# Designing a nanobody against ribosome hibernation promoting factor

Target, ribosome hibernation promoting factor from Verrucomicrobiota (possibly one domain of it): MNGQINITGINLELTEALKNYVNEKAAKLFEHNDRIIRANFDLEYIPTKAPEQSFVAKSTIEIAGPNIVLSVTSADLYKSIDELMDKLIRQIRRAHRLEKEKRNHPQDIDIGDDIPKTK

Starting nanobody, numbered sequentially along the chain: QVQLVESGGGLVQAGGSLRLSCAASGRTSSIYLTAWFRQAPGKEREFVAAVFKNGSTHYADSVKGRFTISRDNAKNTVFLQMNSLKPEDTAVYYCAAFTDEVVALAPGSVDYWGQGTQVTVSS

The predicted pose of the binder on its target:
Amino acid sequence: MNGQINITGINLELTEALKNYVNEKAAKLFEHNDRIIRANFDLEYIPTKAPEQSFVAKSTIEIAGPNIVLSVTSADLYKSIDELMDKLIRQIRRAHRLEKEKRNHPQDIDIGDDIPKTK
Amino acid sequence: QVQLVESGGGLVQAGGSLRLSCAASGRTSSIYLTAWFRQAPGKEREFVAAVFKNGSTHYADSVKGRFTISRDNAKNTVFLQMNSLKPEDTAVYYCAAFTDEVVALAPGSVDYWGQGTQVTVSS
């Protein structure tokens, strides 16, 4: 169950090589945060867009709590995947650290830098 | 600073349609993702739909196929076209803006809120 990865393609072929590439990169997300339930990746080719916006890599990371979303476009599918994964890993590591801090500092207590958001 | 103003809410019969608008002003170039949340009486605000700066969209499962989010960059306006409305869609709809590239889709992560617009769907 831990490490479940779903890949969907729109207007492109999901080859075994592409699936393996995404799976190998995505496995690192689970190594950095054990609260991740599932990682969903939507890969799309949009031929009517400008070349630098034609390959979309989108993720929805299901974590205990709210989903984390990111979408990256570029002129090359593998570039979009690489950028997506780099940004996700950074955010996943940051989110994991902040979640541990919240458990030690109940939300009723102001912890400084945060400006209260709508509740 | 970013200000968000919603409009387009109202009363509609089940099966009907409404189009909500969210007009953004101020430092709108800082917005990476614009979303709609909704809050029914006695419930917490919940995510409905989002559009990224790059045009990608994301929908809650409960509205997929019925709602369409879109953006008019020239007017800094995001729209929510709501079709096949159900009584369960009755809520105050809030426009929300996120200025971080990687977004947790939760009210606590929203950087700017609109004032909300009421949508009521009658049987």
């Amino acid at each position: 169950m831990n490490g479940q990865i779903n890949i969907t393609g729109i207007n492109l072929e999901l080859t075994e090589a592409l699936k393996n590439y995404v799976n190998e990169k995505a496995a690192k997300l689970f190594e950095h945060n054990d609260r991740i339930i599932r990682a969903n990746f939507d890969l799309e080719y949009i031929p009517t867009k400008a070349p630098e916006q034609s390959f979309v890599a989108k993720s929805t990371i299901e974590i205990a709590g709210p989903n984390i979303v990111l979408s990256v476009t570029s002129a090359d599918l593998y570039k979009s995947i690489d950028e997506l994964m780099d940004k996700l890993i950074r955010q996943i590591r940051r989110a994991h650290r902040l979640e541990k801090e919240k458990r030690n500092h109940p939300q009723d207590i102001d912890i400084g830098d945060d400006i209260p958001k709508t509740k | 600073q970013v200000q968000l103003v919603e409009s387009g809410g109202g009363l509609v019969q089940a099966g009907g349609s409404l189009r909500l608008s969210c007009a953004a002003s101020g430092r709108t170039s800082s917005i990476y993702l614009t979303a709609w949340f909704r809050q029914a009486p006695g419930k917490e605000r919940e995510f409905v739909a989002a559009v990224f700066k790059n045009g990608s969209t994301h929908y809650a499962d409960s509205v997929k196929g019925r709602f369409t989010i879109s953006r008019d960059n020239a007017k800094n306006t995001v729209f929510l076209q709501m079709n096949s409305l159900k009584p369960e869609d009755t809520a105050v709809y809030y426009c929300a803006a996120f200025t971080d590239e990687v977004v947790a889709l939760a009210p606590g992560s929203v950087d700017y809120w609109g004032q909300g617009t009421q949508v009521t769907v009658s049987s």

All structures and changes in binding described here come from computation, not measurement.

## CDR3 against the target's loops and helix

The first step, A106G/G108R in CDR3, improves predicted binding. Binder Ala106 packs against target Pro66, whereas glycine only grazes it. Gly108 has no lasting contact, but Arg108 hydrogen-bonds to the backbone of target Asp110. Arginine's long, donor-rich side chain suits this acidic loop and plausibly supplies the gain, although the substitutions are not tested apart. Both enter the parent sequence, the best design so far, against which each new step is compared.

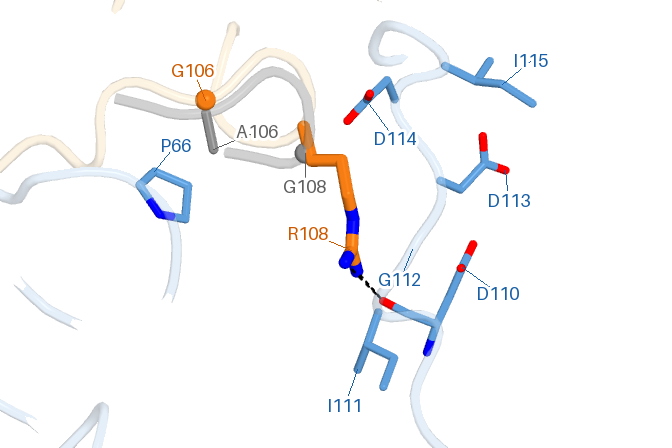
A106G/G108R near target Pro66 and Asp110 to Ile115, with old side chains in gray, new ones in orange and target residues in blue. In every panel, a dashed line is a polar contact in that particular model; the description keeps to bonds found in a majority of the models.

Next comes E101D/A104S, also in CDR3, and predicted affinity rises. The shorter Asp101 keeps the packing and salt bridge that glutamate makes with Lys87 on the target's helix. Ser104, like alanine, only brushes target Pro66, Asn67 and Ile68. These unchanged contacts do not explain the gain. Both substitutions are kept.

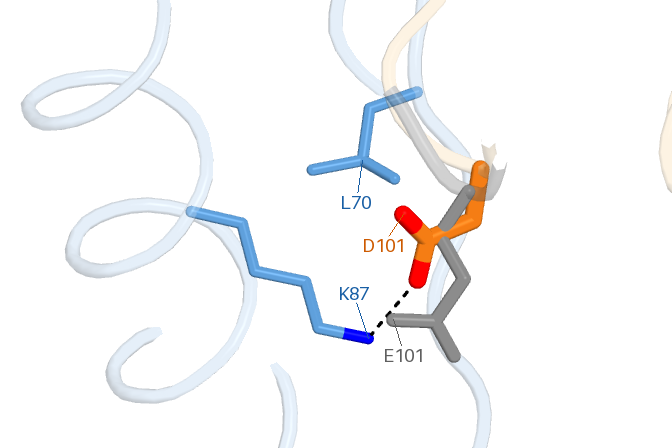
E101D beside target Leu70 and Lys87.

L33Y/V102K is predicted to destabilize the complex severely, leaving no reliable binding pose. In the parent, CDR1 Leu33 lies just within reach of target Val69, while CDR3 Val102 nestles against target Leu70, Lys87 and Gln91. Lysine would bring a positive charge into this partly greasy site, next to another lysine. That is a plausible cause, but the bulkier Tyr33 may contribute. The pair is dropped.

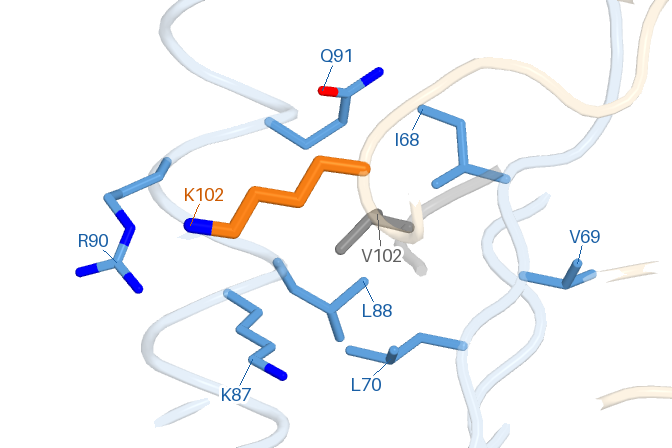
V102K overlaid on the parent's pose, among target Leu70, Lys87 and Gln91.

With D101T/V103F, predicted affinity falls sharply, and the model cannot place the nanobody with confidence. Threonine lacks the charge that pairs binder Asp101 with target Lys87. Binder Val103 packs on target Val69 and forms a backbone-to-backbone hydrogen bond with it, which a large ring might disturb. Either could account for the loss, and neither is kept.

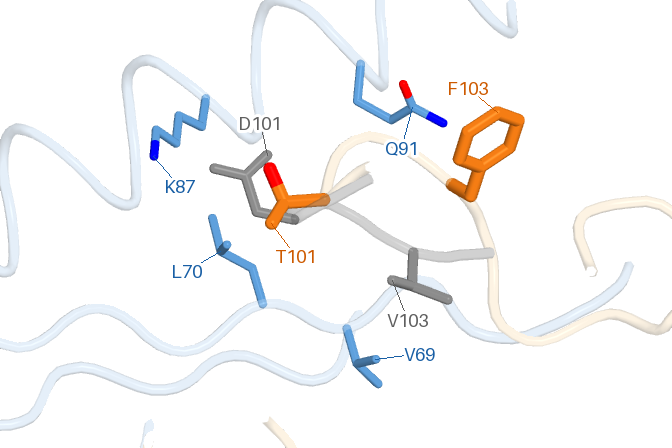
D101T/V103F superimposed on the parent's pose, near target Val69, Leu70 and Lys87.

D101N/S104L is a far poorer predicted binder, again without a trustworthy pose. Asparagine resembles aspartate in shape but cannot form the salt bridge to target Lys87. Leucine adds bulk where Ser104 skims target Pro66 to Ile68. Both neutral replacements at 101 thus accompany large losses, suggesting that the charge matters, though each comes with a second substitution. The parent stands.

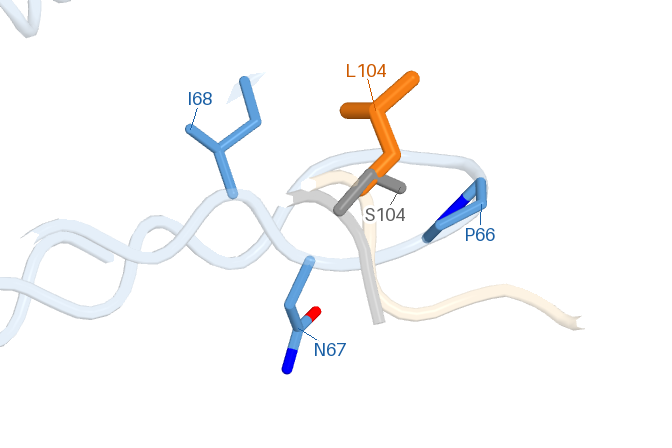
S104L next to target Pro66, Asn67 and Ile68.

## CDR2 and CDR3 along the target's strand

For S56R/L105M, predicted binding is greatly reduced and the pose becomes uncertain. CDR2 Ser56 hydrogen-bonds to target Ser71, a short-range contact that arginine may be too long to copy, especially with target Lys58 nearby. CDR3 Leu105 bonds backbone to backbone with target Asn67 and packs on Val69, where the more flexible methionine might fit less snugly. Both are discarded.

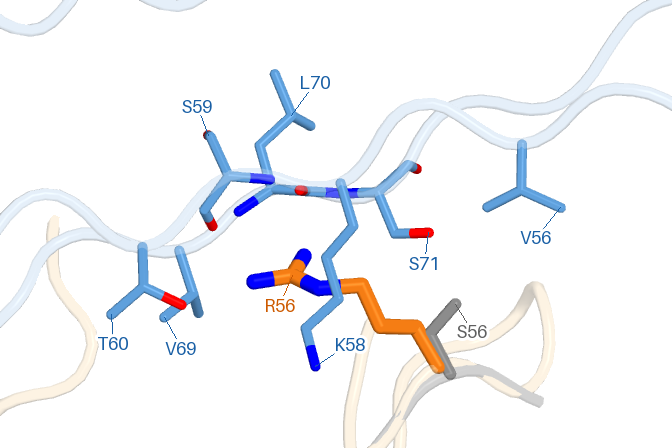
S56R laid onto the parent's pose, near target Lys58, Thr60 and Ser71.

The step S104P/Y112D is predicted to destabilize the complex strongly, and no dependable pose emerges. Binder Ser104 touches the target lightly and Tyr112 has no persistent contact, so lost contacts explain little. Proline may distort the backbone between binder Val103 and Leu105, which both hydrogen-bond to the target, or Tyr112 may help support CDR3. Neither substitution is retained.

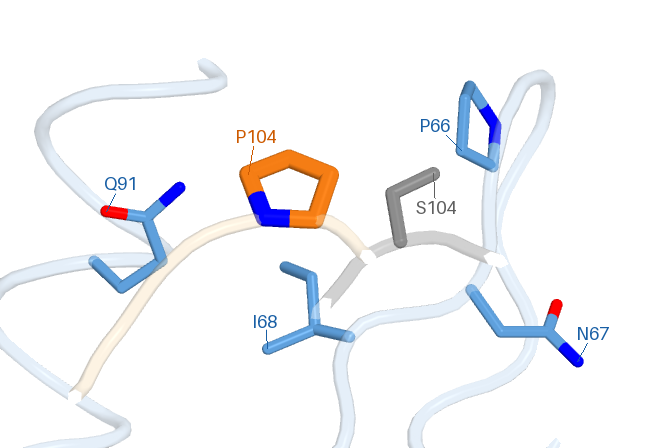
S104P with target Pro66, Asn67, Ile68 and Gln91.

F52Y/S104I makes a poorer predicted binder. CDR2 Phe52 lies on target Val69, Leu70 and Ser71. Tyrosine keeps that packing and adds hydrogen bonds to the backbone of Val69 and Leu70, while binder Ile104 now packs on target Pro66. However, binder Asn54 loses its bond to the backbone of target Ser71. New contacts can apparently come at the expense of better-placed ones, and the pair is rejected.

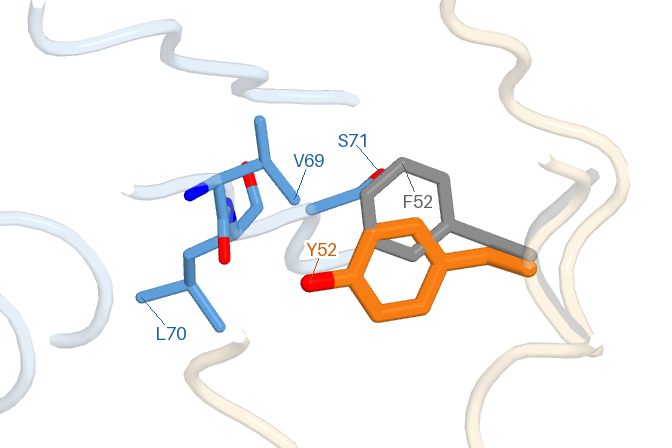
F52Y against target Val69, Leu70 and Ser71.

V103S, made alone, causes predicted affinity to fall steeply, with no confident placement of the nanobody. Serine could in principle keep the backbone bond to target Val69, but it lacks valine's nonpolar branches for packing against that residue. Valine also favors an extended backbone. Together with the phenylalanine variant, this suggests a need for a compact, branched hydrophobic residue. Val103 stays.

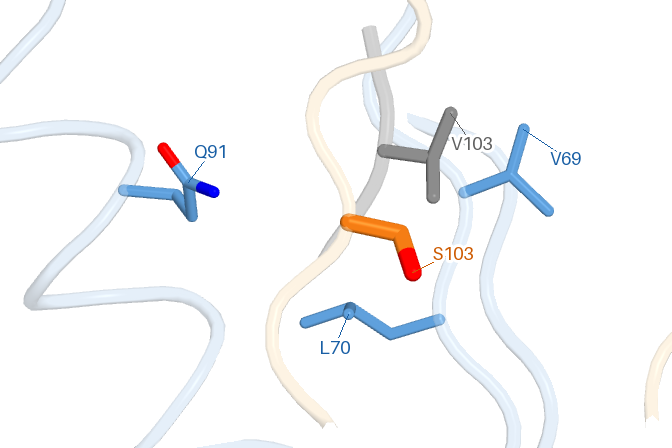
V103S near target Val69, Leu70 and Gln91.

Under N54F/S104D, predicted binding is much reduced, and the arrangement of the complex is left in doubt. CDR2 Asn54 hydrogen-bonds to both the backbone and side chain of target Ser71, packs on Thr73, and bonds through its own backbone to Lys49. A phenyl ring cannot replace the amide's hydrogen bonds. Asp104 also puts a charge beside the largely nonpolar target segment from Pro66 to Ile68, so the cause may be shared. The parent is retained.

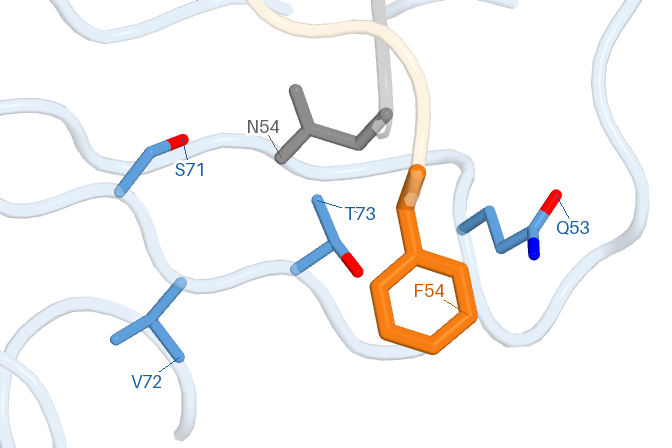
N54F beside target Ser71, Val72 and Thr73.

S56T/V102G is a much poorer predicted binder. Binder Thr56 preserves the hydrogen bond to target Ser71 and adds packing on Lys58 and Ser71, and binder His58 also gains contact with target Lys58. Gly102 makes a backbone hydrogen bond to target Gln91 but gives up valine's packing on Leu70, Lys87 and Gln91. The emptied site is the likelier cause, in keeping with the earlier lysine variant. Neither substitution goes forward.

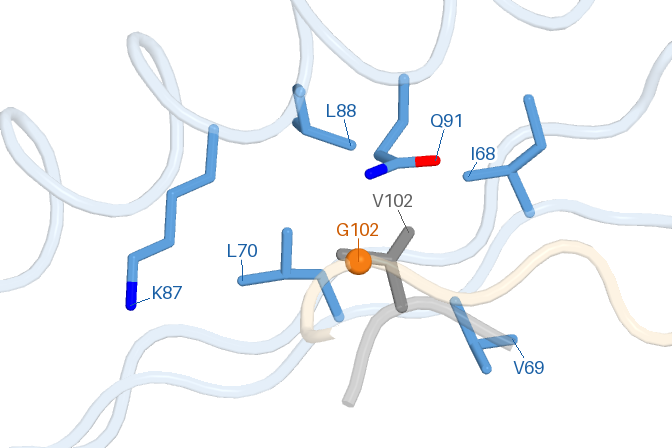
V102G facing target Leu70, Lys87 and Gln91.

## The CDR2 aromatics and the flanks of CDR3

The single substitution H58F is predicted to stabilize the complex. In CDR2, His58 packs on target Thr60 and Val69, whereas Phe58 packs on target Lys58 and Val69. A nonpolar ring probably suits valine and the hydrocarbon stretch of lysine better than the polar imidazole does. Phe58 joins the parent sequence.

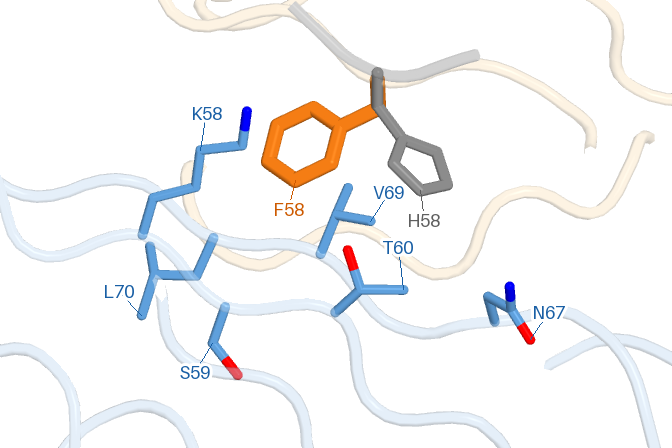
H58F over target Lys58, Thr60 and Val69.

After L105F/D111E, predicted affinity falls a long way, and the pose is unresolved. Phenylalanine may be too bulky where binder Leu105 packs on target Val69 and bonds to the backbone of Asn67. CDR3 Asp111 forms a salt bridge with target Lys117, and glutamate keeps the charge but changes its reach. As with methionine at 105, the second substitution prevents a firm assignment. Both are set aside.

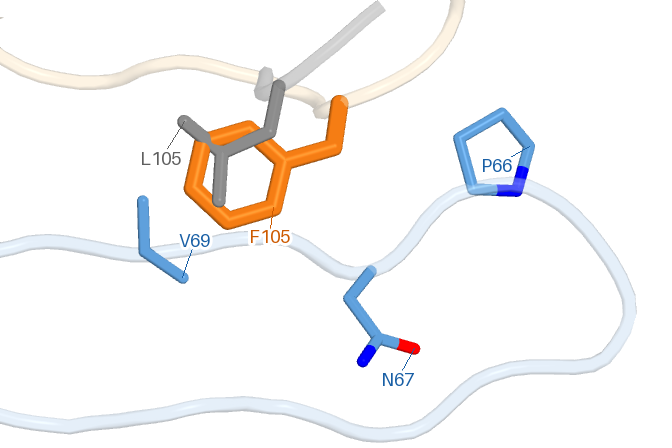
L105F near target Pro66, Asn67 and Val69.

F52I/S109D reduces predicted binding. Binder Ile52 packs only on target Ser71, losing the ring's contact with Val69 and Leu70. CDR3 Ser109 hydrogen-bonds to the backbone of target Ile115 and, through its own backbone, to Lys117, but aspartate holds no lasting contact. CDR1 Tyr32 gains a bond to the backbone of target Ser71, apparently too little to compensate. The parent keeps Phe52 and Ser109.

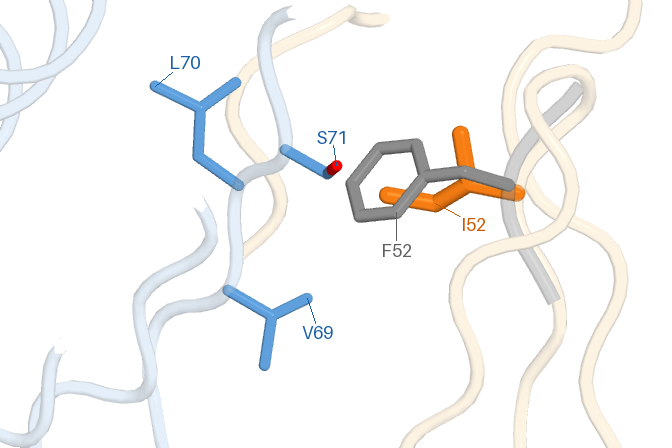
F52I alongside target Val69, Leu70 and Ser71.

F58W/G106L is predicted to destabilize the complex markedly. Binder Trp58 spreads beyond target Lys58 and Val69 onto Thr60, Leu70 and Ser71, and hydrogen-bonds to Thr60. Binder Leu106 packs on target Pro66, whereas glycine only grazes Pro66 and Asp114. Meanwhile binder Phe52 loses its packing on target Val69 and Leu70. The larger ring may crowd out its neighbor, or leucine may restrict CDR3. The pair is not adopted.

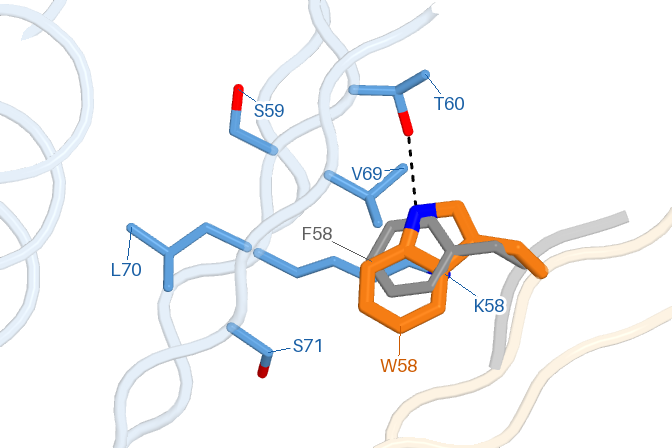
F58W across target Lys58, Thr60 and Val69 to Ser71.

## The interface as a whole

The best design carries H58F/E101D/A104S/A106G/G108R. It is a far better predicted binder than the starting nanobody, and its interface is modelled with confidence.

Final sequence: QVQLVESGGGLVQAGGSLRLSCAASGRTSSIYLTAWFRQAPGKEREFVAAVFKNGSTFYADSVKGRFTISRDNAKNTVFLQMNSLKPEDTAVYYCAAFTDDVVSLGPRSVDYWGQGTQVTVSS

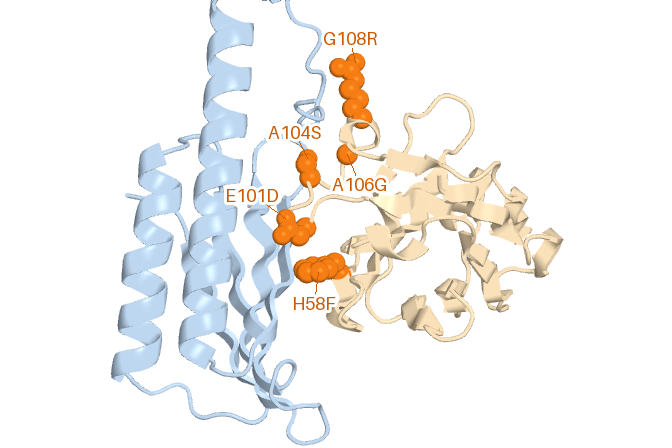
The whole final complex, with the target in pale blue, the binder in pale orange and side chains that differ from the start as orange spheres.

The predictions favor a binder built around the target's strand from Val69 to Ser71. Binder Val103 and Leu105 pair with the backbone of target Val69 and Asn67, and both pack on Val69. Phenylalanines at binder positions 52 and 58 cover the same strand, while the small polar Asn54 and Ser56 hydrogen-bond to target Ser71. At the target's helix, the preference is for a compact hydrophobic residue at binder position 102 and an acidic one at 101, facing Lys87.

The target's loop from Asp110 to Lys117 is best served in these models by complementary charges and backbone hydrogen bonds. In the final complex, binder Arg108 forms a salt bridge with target Asp114 and bonds to the backbone of Asp110 and Ile111. Binder Asp100 and Asp111 pair with target Lys117, and Ser109 bonds to the backbone of Ile115. Small residues are favored at binder positions 104 and 106, with Ser104 resting on target Ile115.

The clearest thing to avoid is trading Val103 for a small polar residue. With less certainty, since the evidence comes from paired substitutions, the predictions also disfavor neutralizing position 101, emptying or charging 102, and adding bulk at 54, 103 or 105, or beyond phenylalanine at 52 and 58. Extra contacts appear to be worth little when they displace those already holding the strand.